Client: The target is the TH1 domain-containing protein from Amphimedon queenslandica.

Target sequence: MATLTEEEDVQEREDQFVTHQQRWATKVRRRSSEMKSFVSDKLELADNPKITAILNKNGENMVMFSDVVVKVSRRGRLREWCMMITDGSLYLLEVNSIKVQHRVSLADMSHISASLLPDNFFIIHVPADQDRLFISARKTEIVTSLRITYFDMTKQELYILCPN

Starting binder: MLKELIEEFGEEYSGIIFILYLYFYFFGPGEEYIDDIVPIFLKYLPPSQKPNEKELRKIVKEVYKFVNQ

Modelled complex:
Amino acid sequence: MATLTEEEDVQEREDQFVTHQQRWATKVRRRSSEMKSFVSDKLELADNPKITAILNKNGENMVMFSDVVVKVSRRGRLREWCMMITDGSLYLLEVNSIKVQHRVSLADMSHISASLLPDNFFIIHVPADQDRLFISARKTEIVTSLRITYFDMTKQELYILCPN
Amino acid sequence: MLKELIEEFGEEYSGIIFILYLYFYFFGPGEEYIDDIVPIFLKYLPPSQKPNEKELRKIVKEVYKFVNQ
């Protein structure tokens, strides 16, 4: 077994991507009141009967976020999706038809990888499904909505893996 | 490790270096896809985070090399 120094060195290397959850939480705390007024169903999906039917079927009641995002594939291909975050799930919908193509319970997420810089790129990690790289100018809002809803569901903090 | 790349290119690029590292590490695109990847970052990075194309290409190649060597 390695010494405490070696274990600390291994943990430090693994933690080089992890910032303090406090830094992200501080950013959100300053905007908490703005978050409620800003958390916006931009695509107005909560007013769409097809969407509310899906929510009811899945035991969900609120749309916390909606917008078009870009997903980057393994081979550098781009595809637009309507991202919808509810009080229980992350959905990826076809842009034109608004049909559900992917639904992931927020509780199945392990963490998000994102910098604190305004660089628009972030990865959502779902071990039982797949990792997805997204691009959105609303990155901070998306990550914040996911963290809040994940905590409400699980009573655990969703970790943000960051460079530091 | 990643700290060394960030020190080489600068803290202003720590975000793209981080994302590129994870992208190459977890998604595993081969070297042949670098020419498809560079334009994506060039297009979608905001101006405050965007190196010029030469710099970006160098960053992408060095991160790829770091992950795969």

Consultant: All the structures and binding outcomes here are computational predictions, with no assay behind them.

Client: If we change the binder's Lys3 to Gln and Gln49 to Ile, should we expect an improvement?

Consultant: No, expect a large decline from our reference, the starting design. Lys3 only grazes the target. Gln49 lies against the target's Leu117, Pro118 and Asp119 loop, where Ile keeps only Asp119. A shorter, branched side chain may cover that loop poorly, though the two changes can't be separated.

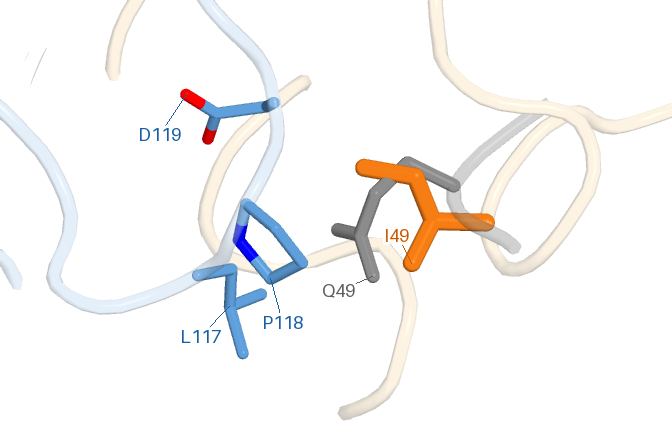
Gln49 to Ile beside Leu117, Pro118 and Asp119, with the old side chain gray, the new one orange and target residues blue. Dashes in these pictures mark polar contacts in a single prediction; the text goes by what most predictions agree on, which may be fewer bonds.

Client: Is binding lost with Tyr44 to Phe and Leu45 to Ile?

Consultant: Yes, predicted binding declines sharply. Tyr44, in the binder's third helix, meets the target's Val70, Leu78, Phe121 and Ile135, and its backbone hydrogen-bonds to Asn120. Phe loses Val70 and that bond. Next door, Ile45 gives up the target's Asp119 and hardly reaches Phe121. Both changes look conservative, but together they seem to loosen this hydrophobic patch.

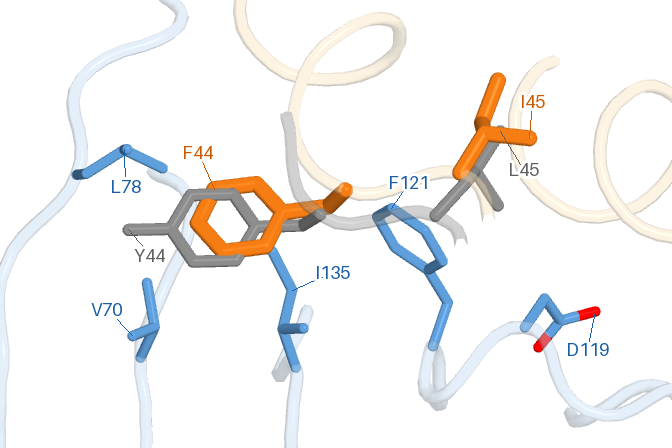
Tyr44 to Phe and Leu45 to Ile, with target Val70, Leu78, Asp119, Phe121 and Ile135.

Client: Suppose I say Tyr23 to Phe would impair recognition of the target. True?

Consultant: True, the prediction is severe impairment. From the binder's second helix, Tyr23 hydrogen-bonds to the target's backbone at Ser73, Arg74 and Gly76. Phe still rests on Val72 and Leu133 but has no hydroxyl to make those bonds, which suggests the hydroxyl anchors this turn of the target.

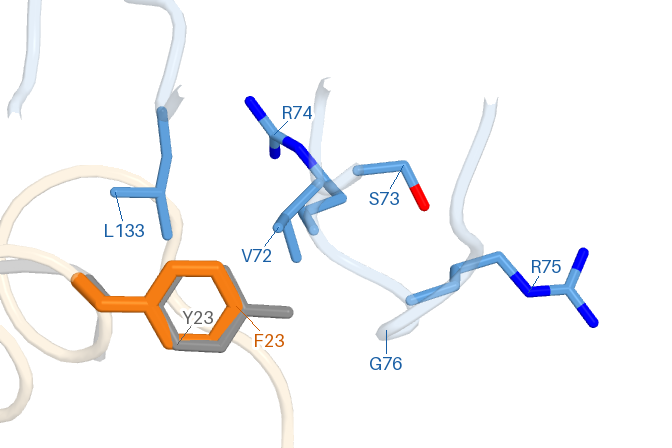
Tyr23 to Phe, with target Val72 through Gly76 and Leu133.

Client: Would you classify binding with Phe26 to Ser as increased, decreased or unchanged?

Consultant: Essentially unchanged in the model, so the reference stays. The binder's Phe26 leans on the target's His125, while little Ser merely brushes Asp131. That ring contact appears dispensable.

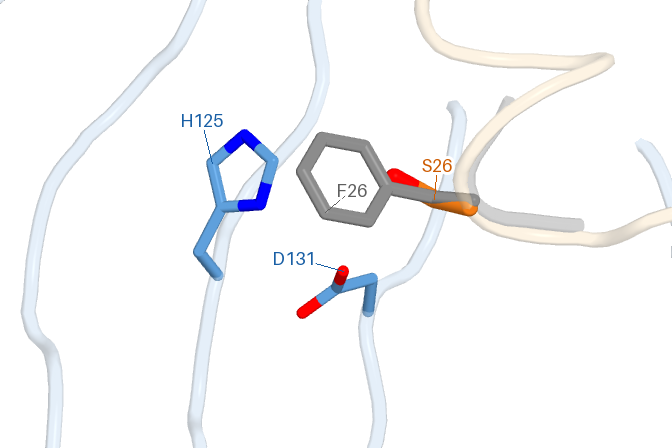
Phe26 to Ser, with target His125 and Asp131.

Client: Does Pro46 to Glu make this a weaker binder?

Consultant: Yes, much weaker by prediction. Pro46, in the loop after the binder's third helix, nestles against the target's Pro118, Asp119 and Asn120. Glu gains a hydrogen bond to Asn120, but both it and the binder's Leu45 lose Asp119. Proline's rigidity probably holds the loop in place, and a negative charge near Asp119 may add to the cost.

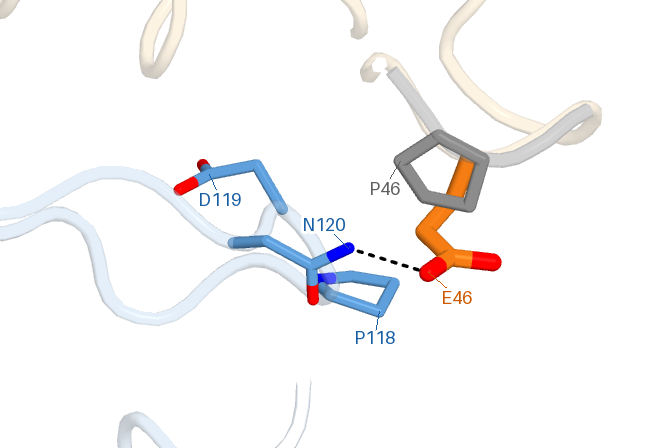
Pro46 to Glu, with target Pro118, Asp119 and Asn120.

Client: Does the Pro29 to Trp design gain or lose affinity compared with the reference?

Consultant: It loses a great deal of predicted affinity. Pro29, in the loop after the binder's second helix, barely reaches the target's Arg74. Trp presses on Arg74 and Gly76 and bonds to the Arg74 backbone, but the binder's Tyr23 loses its bond to Gly76. The new contacts may come at the expense of that anchor or the loop's shape.

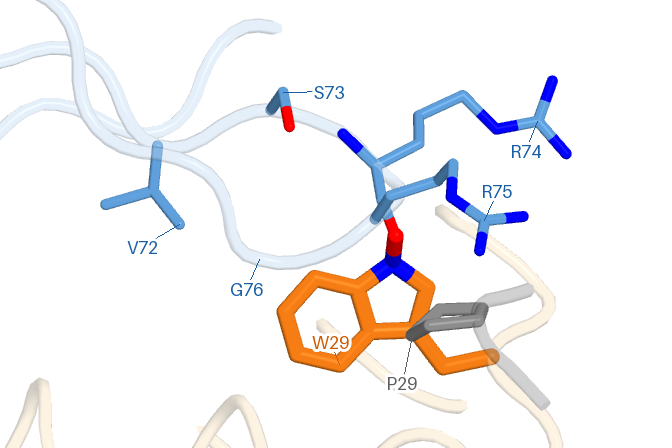
Pro29 to Trp, with target Val72 through Gly76.

Client: Should we expect an improvement from Pro29 to Glu together with Ile40 to Trp?

Consultant: No, expect a steep decline. Glu29 bonds to the backbone of the target's Arg75. In the third helix, Trp40 keeps Ile's contacts with the target's Val72, Leu78 and Phe121 and trades Gly76 for Ile135, while the binder's Tyr44 comes off Phe121. The big ring may crowd the patch, but losing Pro29 could also be responsible.

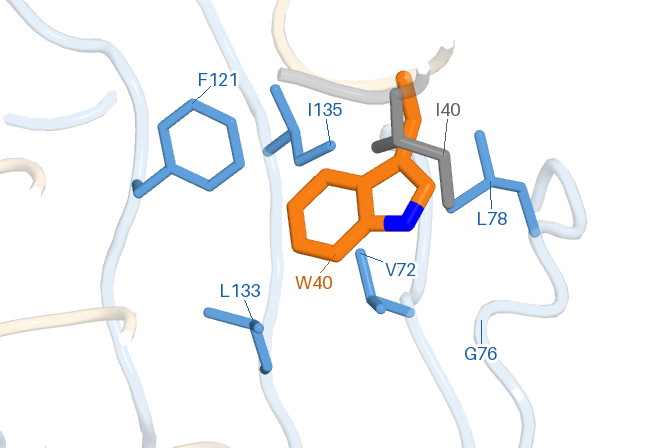
Ile40 to Trp, with target Val72, Gly76, Leu78, Phe121, Leu133 and Ile135.

Client: Is binding lost when Tyr23 to Phe is paired with Tyr33 to Phe?

Consultant: Yes, modelled binding declines, though less than with Tyr23 to Phe alone. Phe23 again lacks the hydrogen bonds and now touches only the target's Leu133. Phe33, in the third helix, spreads from the target's Arg75 onto Arg74 and Gly76, which may partly compensate.

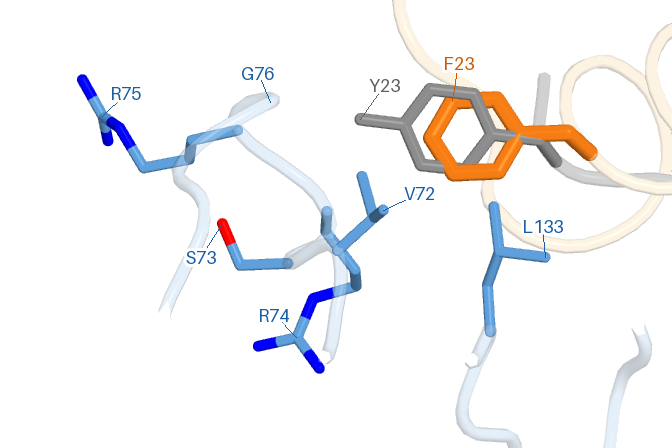
Tyr23 to Phe in the paired design, with target Val72 through Gly76 and Leu133.

Client: Ile19 to Tyr would impair recognition. True or not?

Consultant: True, it is predicted to suffer. Ile19, in the second helix, sits on the target's Phe121. Tyr keeps that contact and adds hydrogen bonds to Ser115, Asp119, Lys139 and the Phe121 backbone. Yet the binder's Tyr23 slips off the target's Val72 and Leu133. Perhaps the larger ring shifts the helix, and burying polar groups can cost as much as their bonds return.

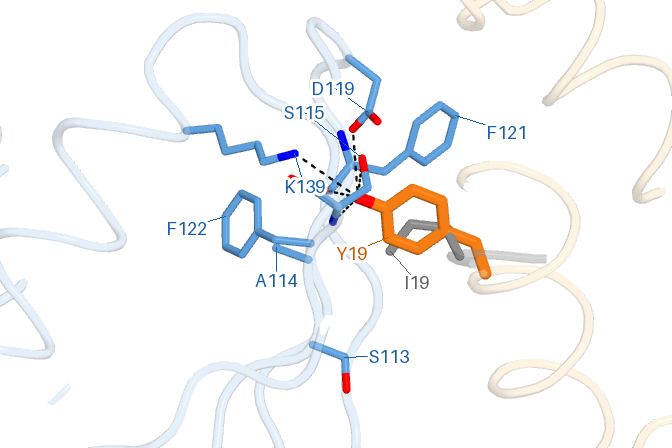
Ile19 to Tyr, with nearby target residues including Ser115, Asp119, Phe121 and Lys139.

Client: How would you classify Phe18 to Tyr: binding increased, decreased or unchanged?

Consultant: Greatly decreased, as computed. Phe18, also in the second helix, fits among the target's Phe17, Ser113, Ala114, Leu161, Cys162 and Pro163. Tyr retains only Pro163, and the binder's Tyr21 loses the target's Phe17. This pocket seems too snug or too nonpolar for a hydroxyl.

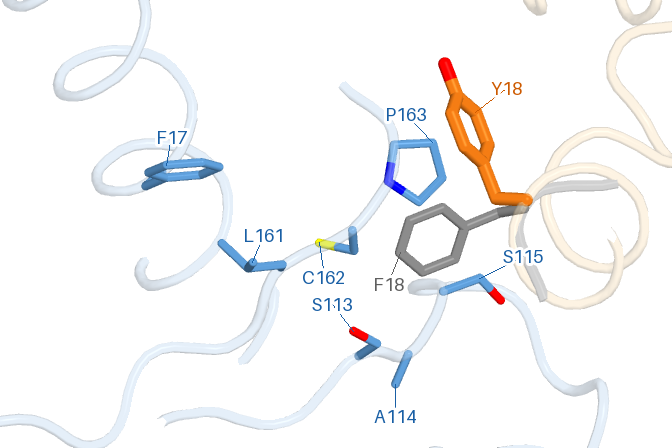
Phe18 to Tyr, with target Phe17, Ser113 through Ser115 and Leu161 through Pro163.

Client: Do Phe18 to Arg and Phe26 to Ala make the binder weaker?

Consultant: Yes, far weaker in the prediction, and the model can't place it reliably, so there are no new contacts to read. Since position 26 tolerates Ser, the likelier cause is Arg18, which would bring a charge to a largely nonpolar pocket.

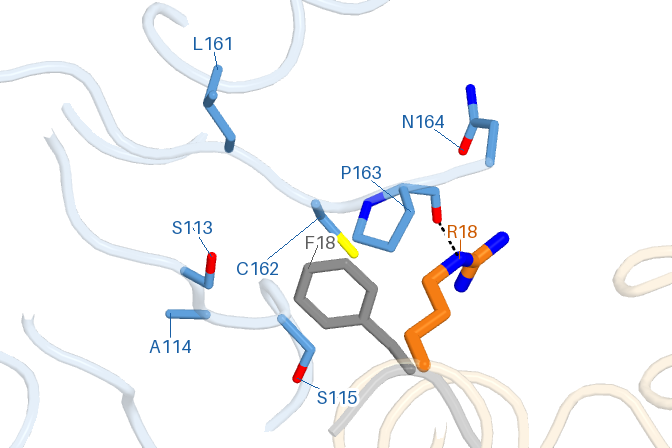
Phe18 to Arg, with target Ser113 through Ser115 and Leu161 through Asn164.

Client: With Pro46 to Asn, is affinity gained or lost against the reference?

Consultant: Lost, by a wide predicted margin. Asn bonds to the backbone of the target's Pro118 but gives up proline's close fit along that loop, and the binder's Leu45 again leaves Asp119. Asn is neutral, so charge alone can't explain both results here. The missing proline ring is the more plausible cause.

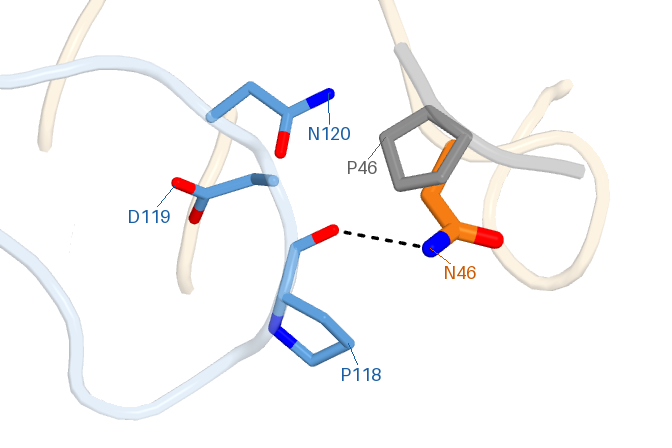
Pro46 to Asn, with target Pro118, Asp119 and Asn120.

Client: If we introduce Glu11 to Lys and Tyr33 to Val, should we expect the binder to improve?

Consultant: Yes, improvement is expected, and this design becomes the reference. Binder loop position 11 only skims the target's Leu117 either way, and Val33 touches Arg75 as Tyr did. The binder's Asp36 gains the target's Gly76, while Tyr23 loses Val72 and Phe27 loses Ile123. These contacts don't clearly explain the gain, and neither change can take the credit alone.

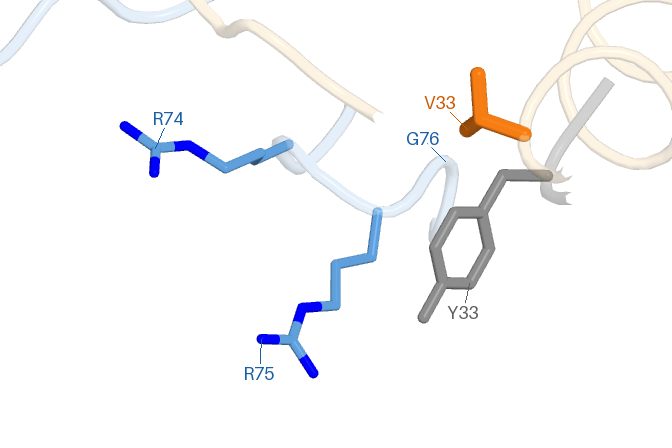
Tyr33 to Val, with target Arg74, Arg75 and Gly76.

Client: Is binding lost with Phe27 to Leu and Phe41 to Ile?

Consultant: Yes, it is predicted to fall far below the new reference. Phe27, in the second helix, spans the target's Arg74, Asp131, Arg132 and Leu133, and Leu lets go of Arg132 and Leu133. In the third helix, Phe41 rests on the target's Phe121, which Ile scarcely reaches. The binder's Tyr23 also loses its bond to Arg74. The smaller side chains probably underfill these sites, though either change could dominate.

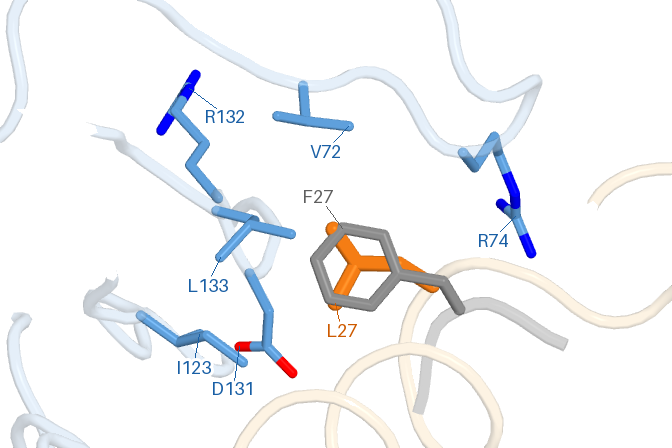
Phe27 to Leu, with target Val72, Arg74, Ile123 and Asp131 through Leu133.

Client: Leu22 to Val would impair recognition. Is that true?

Consultant: Not true; predicted recognition improves, and this becomes the reference. In the second helix, Leu22 touches the target's Phe17 and Ile123, whereas Val touches Ser113 and Ile123. The binder's Phe27 regains Ile123, and its Gly28 backbone and Pro29 engage the target's Arg74. A shorter side chain may let the helix and following loop settle closer.

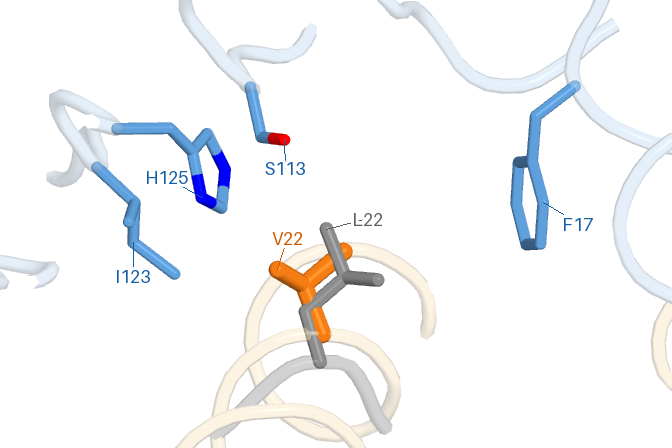
Leu22 to Val, with target Phe17, Ser113, Ile123 and His125.

Client: Classify Asp36 to Asn. Is binding increased, decreased or unchanged?

Consultant: About unchanged in the prediction, so we keep Asp. In the binder's third helix, either residue touches the target's Gly76. Asn adds a hydrogen bond to the Arg75 backbone, but that may simply replace a bond to water.

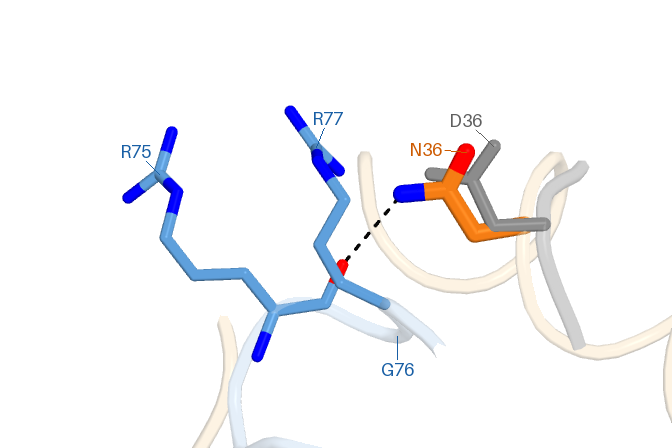
Asp36 to Asn, with target Arg75, Gly76 and Arg77.

Client: Which design is best overall?

Consultant: The one carrying Glu11 to Lys, Leu22 to Val and Tyr33 to Val. It is predicted to bind far better than the start, with a confidently modelled interface.

Its sequence is: MLKELIEEFGKEYSGIIFILYVYFYFFGPGEEVIDDIVPIFLKYLPPSQKPNEKELRKIVKEVYKFVNQ

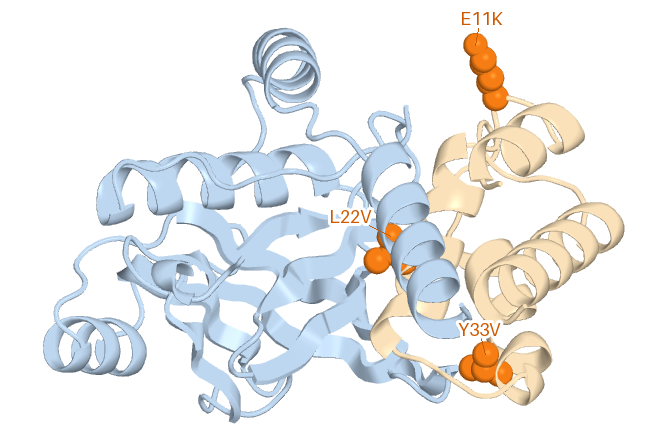
The final complex, with the target pale blue, the binder pale orange and side chains that differ from the start as orange spheres.

Client: What does this target want from a binder?

Consultant: The predictions favor a close, largely hydrophobic fit with a polar anchor. On the binder's second helix, they favor Phe18 in the pocket by the target's Leu161 to Pro163, compact Ile19 and Val22 on Phe121 and Ile123, and Tyr23 with its hydroxyl bonded to the Ser73 to Gly76 turn. Pro46 is preferred against the target's Pro118 to Asn120 loop.

From paired changes, and so less certainly, they favor Lys11 with Val33, rings at Phe27 and Phe41, Ile40 and Tyr44 on the target's Leu78 and Phe121 patch, and Leu45 and Gln49 beside Asp119. Binder positions 26 and 36 have some latitude.

They disfavor polar groups at binder position 18, extra bulk at 19, losing the hydroxyl at 23, and replacing Pro29 or Pro46. Added hydrogen bonds bring no predicted benefit in these designs when they disturb the existing fit.